Mutational analysis of a nanobody designed against a Nitrosomonadales transporter

The target was a transporter from Nitrosomonadales, possibly a single domain of it, with the sequence: MGDIKKTASLPSLEGITLEVIVTRLSESMGWEAMAAVVPVRCFTHDPSIKSSLKFLRRTPWARKKVEQLYLQQAQGSVESDFSYRDRH

The starting nanobody, numbered sequentially along its chain, was: QVQLVESGGGLVQAGGSLTLSCVASGRTSSINVMGWFRQAPGKEREFVAAIRLSDGSTNYADSVKGRFTISRDDAKNTVYLQMNSLKPEETAVYYCAASVYPYLYTDEEVYAYWGQGTQVTVSS

Backbone model:
């Protein structure tokens, strides 16, 4: 299943939609922590998946920052698991 | 955390002038752009002007070009909006906004920090 709008993604994000990224980040670190790293209005004022997707889909530089945040979170998890095997 | 406090709003006659001020406090070193938005009764909030603090570059809405001037005082973490030749349709709540990003975008979503607004009323 590709991205909803077929937006190019980082190679390590293959098969992962923007909606899944925002959902996982908001559940794992919370909106306040997301806003601390990527300060934008949709994370600081009435944050929601819907409002975040609306902004991020039209704003490639902001989407890239959120994708980089997700990879940093996953890198910590992947490095913890990496000695076992690659999960590509 | 950044706090923004606007001042300078009030009642002015059409054709008159008014200067708005916005003071930033808190973690102000992270702020790259400050700007002004306004919301007239029953209308959506709209971009007015922005200034990049690093180099003083500005962006203005077409409706205010030549009449409004945004400026800064780096020593005081303060930006100003000089509004000349005011029109009754410019009656609105004016909001100061700040972004950590260096872009002079008109999209309010780029601005993470907002003041509570100051009322400007232009009488005909």
């Amino acid at each position: 299943m590709g991205d909803i709008k077929k937006t190019a993604s980082l190679p390590s994000l293959e098969g992962i939609t923007l909606e899944v990224i925002v959902t996982r980040l908001s559940e794992s670190m919370g909106w306040e922590a997301m806003a601390a790293v990527v300060p934008v209005r949709c994370f600081t004022h009435d944050p929601s998946i819907k409002s975040s997707l609306k902004f991020l889909r039209r704003t490639p530089w902001a989407r890239k920052k959120v994708e980089q945040l997700y990879l940093q979170q996953a890198q910590g998890s992947v490095e913890s698991d990496f000695s076992y095997r690659d999960r590509h | 955390q950044v706090q923004l406090v606007e001042s300078g709003g009030g009642l002015v006659q059409a054709g008159g002038s008014l200067t708005l001020s916005c003071v930033a406090s808190g973690r102000t070193s992270s702020i790259n752009v400050m700007g002004w938005f306004r919301q007239a009764p029953g209308k959506e909030r709209e971009f007015v002007a922005a200034i990049r603090l690093s180099d003083g570059s500005t962006n203005y809405a077409d409706s205010v070009k030549g009449r409004f001037t945004i400026s800064r005082d780096d020593a005081k973490n303060t930006v100003y909006l000089q509004m000349n030749s005011l029109k009754p349709e410019e009656t609105a709540v004016y909001y100061c906004a700040a972004s950590v990003y260096p872009y002079l975008y008109t999209d309010e979503e780029v601005y993470a920090y907002w003041g509570q607004g100051t009322q400007v009323t232009v009488s005909s």

All structures and effects on binding reported here came from computation rather than experiment.

The first candidate changed Tyr101 to Val in the binder's CDR3 loop. The tyrosine had hydrogen-bonded to the backbone of target Pro39 and packed against Pro39, Val40, Trp61 and Lys65. Binding after this mutation was predicted to be greatly reduced. No reliable pose emerged, perhaps because a short, branched side chain could not span the surface that tyrosine covered. The starting design remained the template for further mutation.

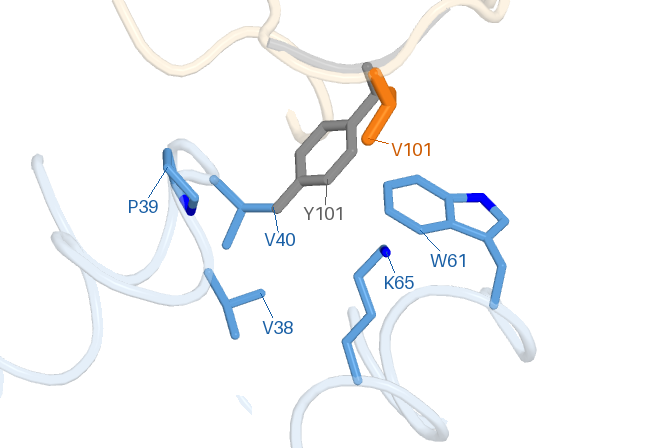
Tyr101 to Val, overlaid on the template pose near target Pro39, Val40, Trp61 and Lys65, with the old side chain gray, the new one orange and target residues blue. Here and below, any dashes link polar atoms that lie close in one sampled model; the description keeps to bonds found in a majority of the models.

The second candidate combined Pro102 to Glu with Val110 to Ala, both in CDR3. Pro102 had no stable target contact, whereas Val110 lay against target Phe55 and Trp61. Predicted affinity rose, and this design became the template. Glu102 also made no stable contact, Ala110 touched only Trp61, and binder Tyr103 left Trp61. These losses did not explain the gain, which could not be assigned to either mutation alone.

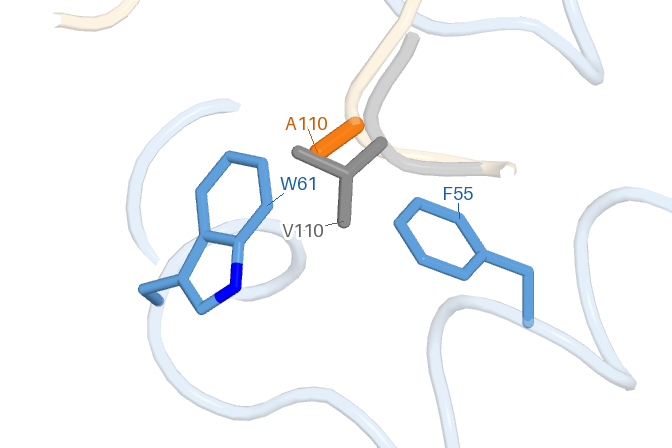
Val110 to Ala, with target Phe55 and Trp61.

Next, Glu109 was changed to Phe. This CDR3 residue had formed a main-chain hydrogen bond with target Arg41, bonded to the backbone of Cys42 and packed against Arg41 and Phe55. Modelled binding was essentially preserved, and the template was retained. Phenylalanine kept the Arg41 bond and both packing partners, and it rested against Cys42 instead of bonding to it. The added packing may have offset the lost bond.

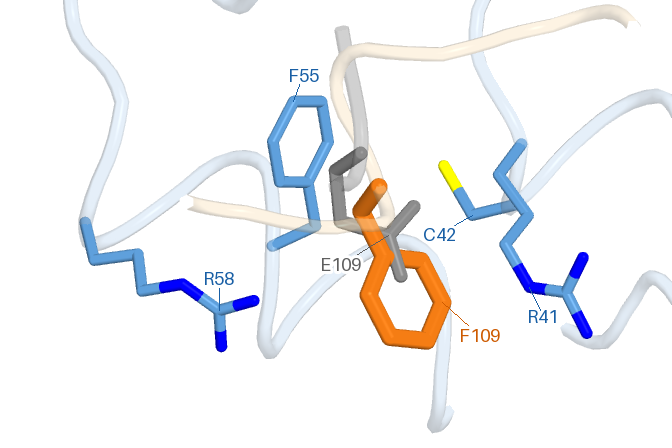
Glu109 to Phe, with target Arg41, Cys42, Phe55 and Arg58.

The fourth candidate changed Tyr105 to Trp, at a CDR3 position that lay against target Trp61. Binding was predicted to weaken, so the mutation was discarded. The tryptophan found no lasting contact, and binder Leu104 met Trp61 instead. Two salt bridges disappeared, from binder Asp107 to target Arg58 and from binder Glu108 to target Arg41, suggesting that the larger ring had shifted the loop.

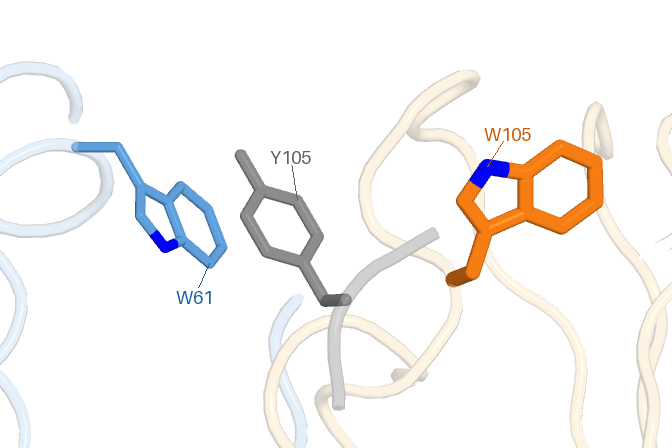
Tyr105 to Trp, with target Trp61.

The fifth candidate changed Tyr101 to Ile, replacing the residue that bonded to target Pro39 and also touched Val40, Trp61 and Lys65. Predicted affinity fell sharply relative to the template, which was kept. The complex could not be modelled with confidence, suggesting that hydrophobic character alone was insufficient here.

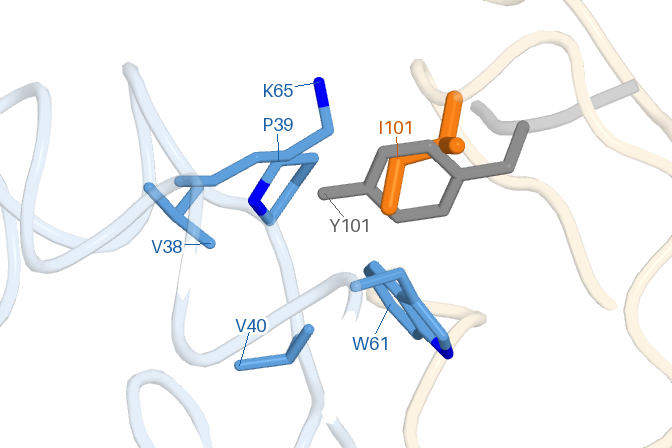
Tyr101 to Ile, with target Pro39, Val40, Trp61 and Lys65.

Tyr101 to Arg was then paired with Asp107 to Leu. The tyrosine had bridged target Pro39 and Trp61, and the aspartate had formed the salt bridge with target Arg58. Modelled binding was severely impaired, and neither mutation was retained. No dependable pose was found. Arginine would have brought positive charge near target Lys65, and leucine could not pair with Arg58, but the two effects were inseparable.

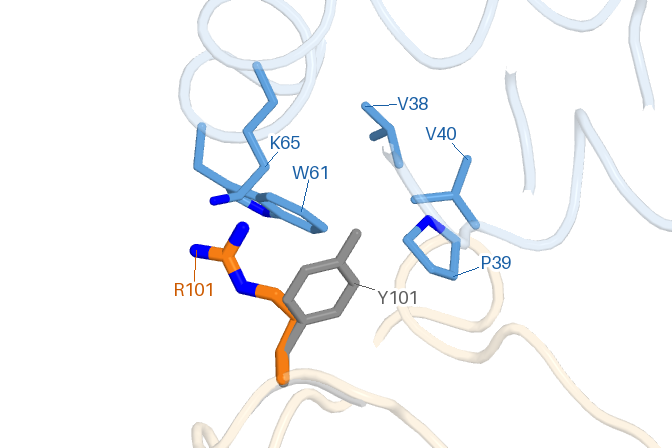
Tyr101 to Arg, overlaid on the template pose near target Pro39, Val40, Trp61 and Lys65.

The seventh candidate carried Val100 to Thr and Ala110 to Gly, at CDR3 positions touching target Pro39 and Trp61, respectively. Binding after these mutations was predicted to be much weaker, and the template stood. The nanobody could not be placed reliably. Threonine added polarity to a nonpolar contact, while glycine removed a methyl group and may have loosened the loop. Either could have been responsible.

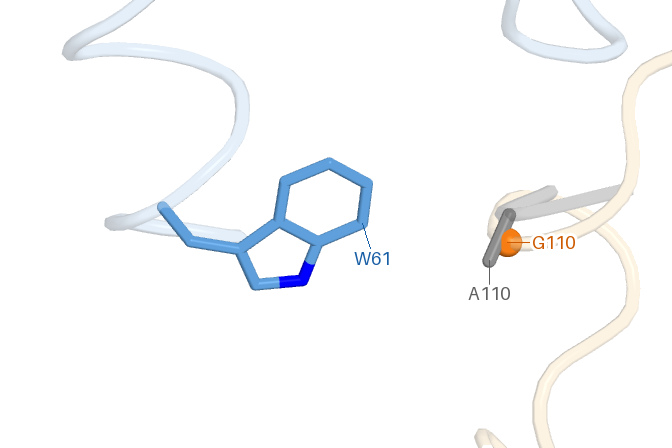
Ala110 to Gly, overlaid on the template pose near target Trp61.

The eighth candidate changed Tyr111 to Lys, at a CDR3 position that only grazed target Arg41. Its predicted affinity fell far below that of the template, and it was set aside. No credible pose remained, which the loss of so slight a contact did not explain. The ring may have supported the loop, or the lysine may have been repelled by Arg41.

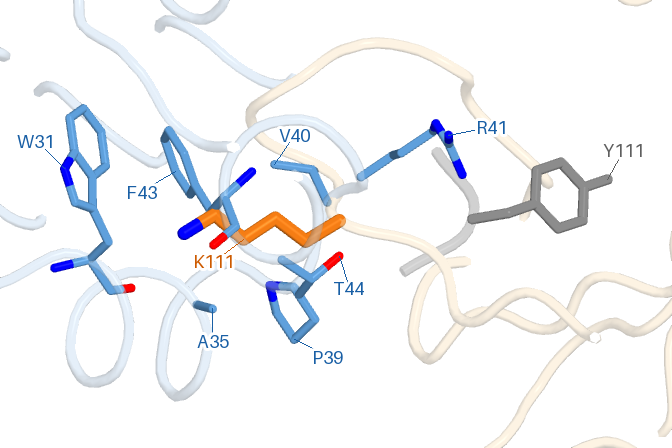
Tyr111 to Lys, overlaid on the template pose near target residues including Pro39, Val40 and Arg41.

Glu109 to Tyr was next combined with Ala112 to Ile. Glu109 had engaged target Arg41, Cys42 and Phe55, while Ala112, also in CDR3, had packed against Pro39 and Val40 and bonded through its backbone to Thr44. Modelled binding was impaired, and the pair was dropped. Tyr109 made the same contacts as the earlier phenylalanine, but Ile112 lost the Thr44 bond. Binder Tyr101, Glu108 and Trp114 also lost contacts with target Val40, Arg41 and His45, respectively. Crowding by isoleucine was plausible, although that mutation was not tested alone.

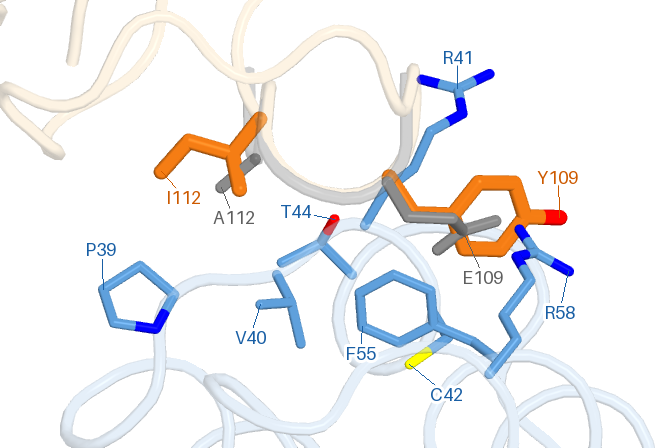
Glu109 to Tyr and Ala112 to Ile, with target Pro39, Val40, Arg41, Cys42, Thr44 and Phe55.

The tenth candidate joined Tyr105 to Ala with Glu109 to Ile, altering residues that touched target Trp61 and target Arg41, Cys42 and Phe55, respectively. Predicted binding was greatly reduced, leaving the template unchanged. The model gave no trustworthy pose. Removing the ring at 105 or introducing a β-branched residue at 109 might each have disturbed the loop.

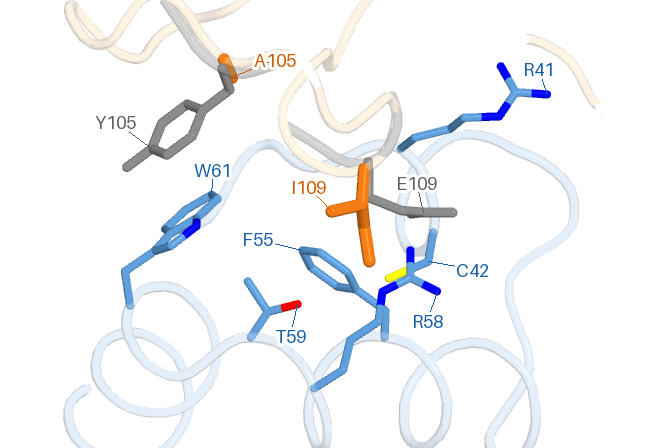
Glu109 to Ile and Tyr105 to Ala, overlaid on the template pose near target Arg41, Cys42, Phe55 and Trp61.

The eleventh candidate changed Leu104 to Glu, at a CDR3 position without stable target contact. Predicted affinity rose, and this design became the template. Glu104 packed against target Trp61, and binder Tyr103 returned to that residue as Tyr105 left it. The hydrogen bond from binder Tyr101 to target Pro39 and the salt bridge from binder Glu108 to target Arg41 were both lost. The loop appeared to have resettled around Trp61, and the added negative charge may have suited a site rich in arginine and lysine.

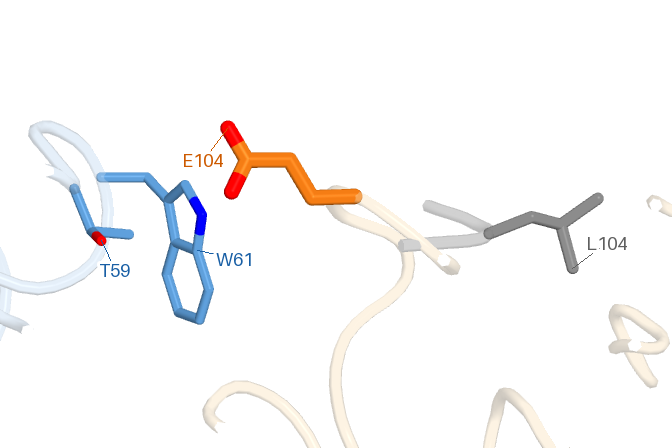
Leu104 to Glu, with the earlier binder overlaid on the new pose near target Thr59 and Trp61.

Tyr101 to Gln was then combined with Glu108 to Gln. In the new template, Tyr101 still packed against target Pro39, Val40, Trp61 and Lys65, whereas Glu108, also in CDR3, only brushed Arg41. Modelled binding was severely impaired, and both mutations were rejected. No reliable pose was obtained. Earlier results pointed to the missing tyrosine, though the lost charge could also have contributed.

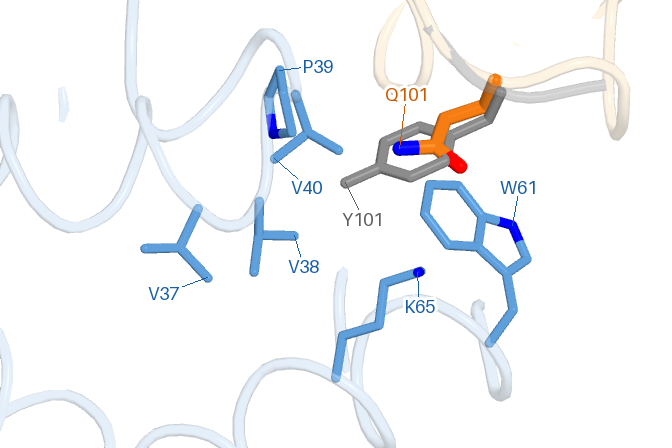
Tyr101 to Gln, with target Pro39, Val40, Trp61 and Lys65.

The thirteenth candidate paired Tyr101 to Thr with Tyr113 to Leu. The former tyrosine had reached from target Pro39 to Lys65, while the latter, at the end of CDR3, had made only marginal contact with Pro39. Binding was predicted to be far weaker, and the template was kept. The pose was again uncertain. Threonine, shaped like valine, probably covered too little surface, but the effect of Leu113 could not be separated.

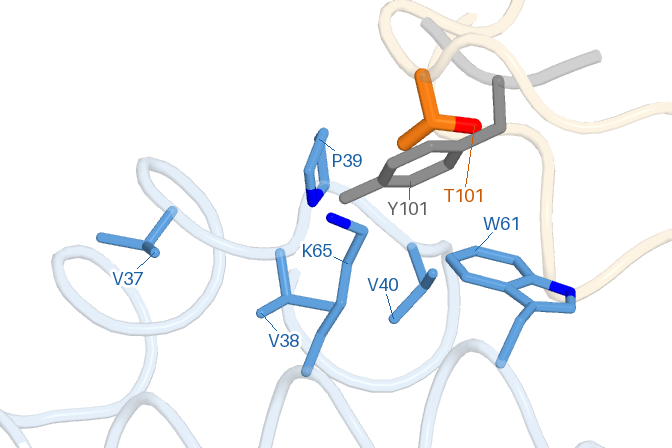
Tyr101 to Thr, with target Pro39, Val40, Trp61 and Lys65.

The fourteenth candidate changed Glu108 to Thr, replacing a residue at the edge of target Arg41. Predicted affinity fell, and the glutamate was retained. Threonine touched Arg41 just as lightly, while binder Glu109 exchanged its packing against that arginine for a salt bridge. The contacts offered no clear explanation, although Glu108 may have attracted the basic site from a distance.

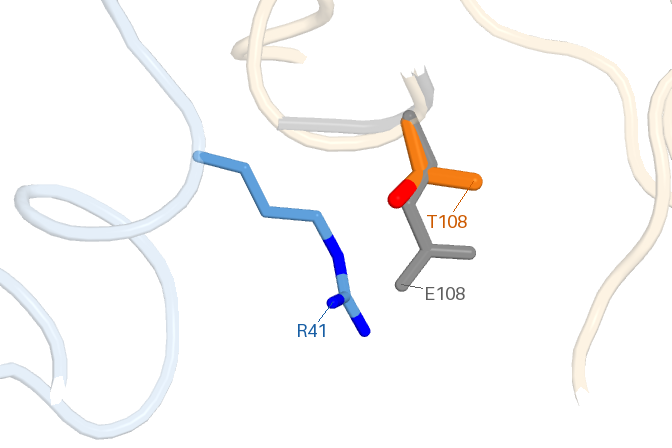
Glu108 to Thr, with target Arg41.

Tyr101 to Phe followed, removing only the hydroxyl from the ring that lay against target Pro39, Val40, Trp61 and Lys65. Modelled binding was severely impaired, so tyrosine was kept. Phenylalanine preserved all of this packing and also reached target Val38, and the template already lacked the Pro39 hydrogen bond. The contacts therefore did not explain the result, which implied that the hydroxyl mattered in some other way.

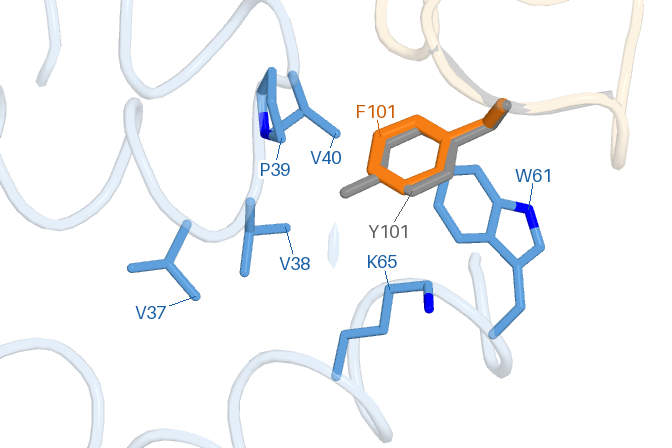
Tyr101 to Phe, with target Val38, Pro39, Val40, Trp61 and Lys65.

The sixteenth candidate changed Val33 to Ile in CDR1, where the valine had no stable target contact. Binding after this mutation was predicted to improve, and the design became the template. Ile33 likewise stayed clear of the target, but binder Tyr103 gained packing against target Lys65 and binder Glu104 formed a hydrogen bond with target Trp61. The extra carbon may have acted indirectly by supporting CDR3.

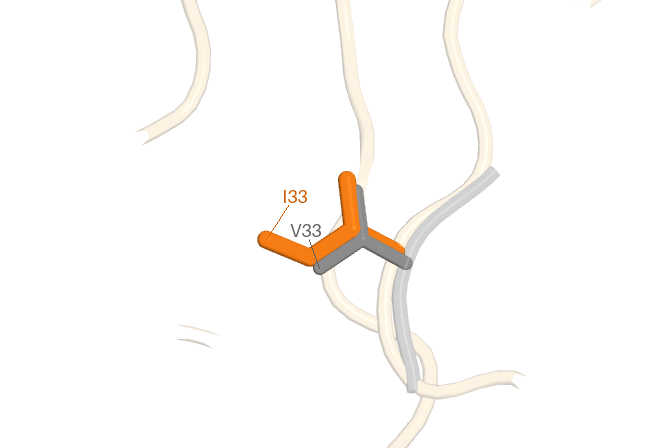
Val33 to Ile, with no target residue near enough to be shown.

The seventeenth candidate changed Ser99 to Asn, at a CDR3 position lacking any persistent target contact. Predicted affinity stayed about level, and the template was retained. Asparagine made no lasting contact either, consistent with one small polar residue replacing another outside the interface.

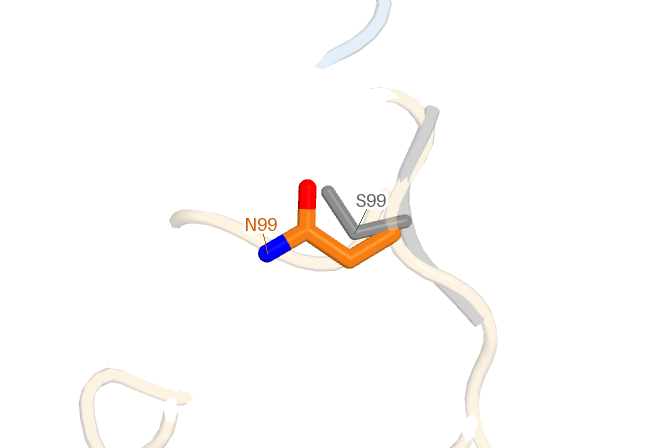
Ser99 to Asn, with no target residue near enough to be shown.

The best design overall was the sixteenth candidate, which carried Val33 to Ile, Pro102 to Glu, Leu104 to Glu and Val110 to Ala. Its interface was modelled with confidence, and its predicted binding was far stronger than that of the starting nanobody. Its sequence was: QVQLVESGGGLVQAGGSLTLSCVASGRTSSINIMGWFRQAPGKEREFVAAIRLSDGSTNYADSVKGRFTISRDDAKNTVYLQMNSLKPEETAVYYCAASVYEYEYTDEEAYAYWGQGTQVTVSS

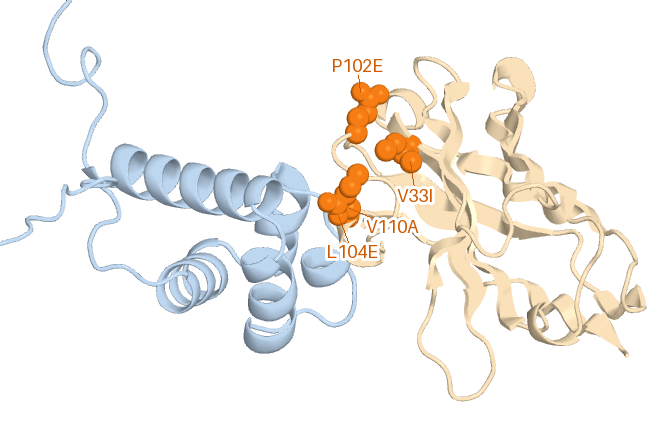
The final complex, with the target pale blue, the binder pale orange and the side chains differing from the starting design as orange spheres.

Taken together, the predictions favored a CDR3 loop that covered target Pro39 and Trp61 while presenting acidic residues to the nearby arginines. Binder position 101 called specifically for tyrosine, since every candidate that replaced it, even with phenylalanine, fared much worse. Target Trp61 was further enclosed by binder Tyr103, Glu104 and the small Ala110, while binder Val100 and Ala112 provided compact nonpolar contacts with target Pro39. Binder Asp107 paired with target Arg58, and framework Trp114 lay against target Arg41 and His45. Position 109 bonded to Arg41 through its main chain and accepted either glutamate or phenylalanine.

The predictions also favored keeping Glu108 and Tyr111 despite their slight contacts, and isoleucine over valine at 33. They argued against tryptophan at 105, threonine at 108 and lysine at 111. Threonine at 100, alanine at 105, leucine at 107, isoleucine at 109 or 112 and glycine at 110 warranted caution on weaker evidence, because each was tested only alongside another mutation.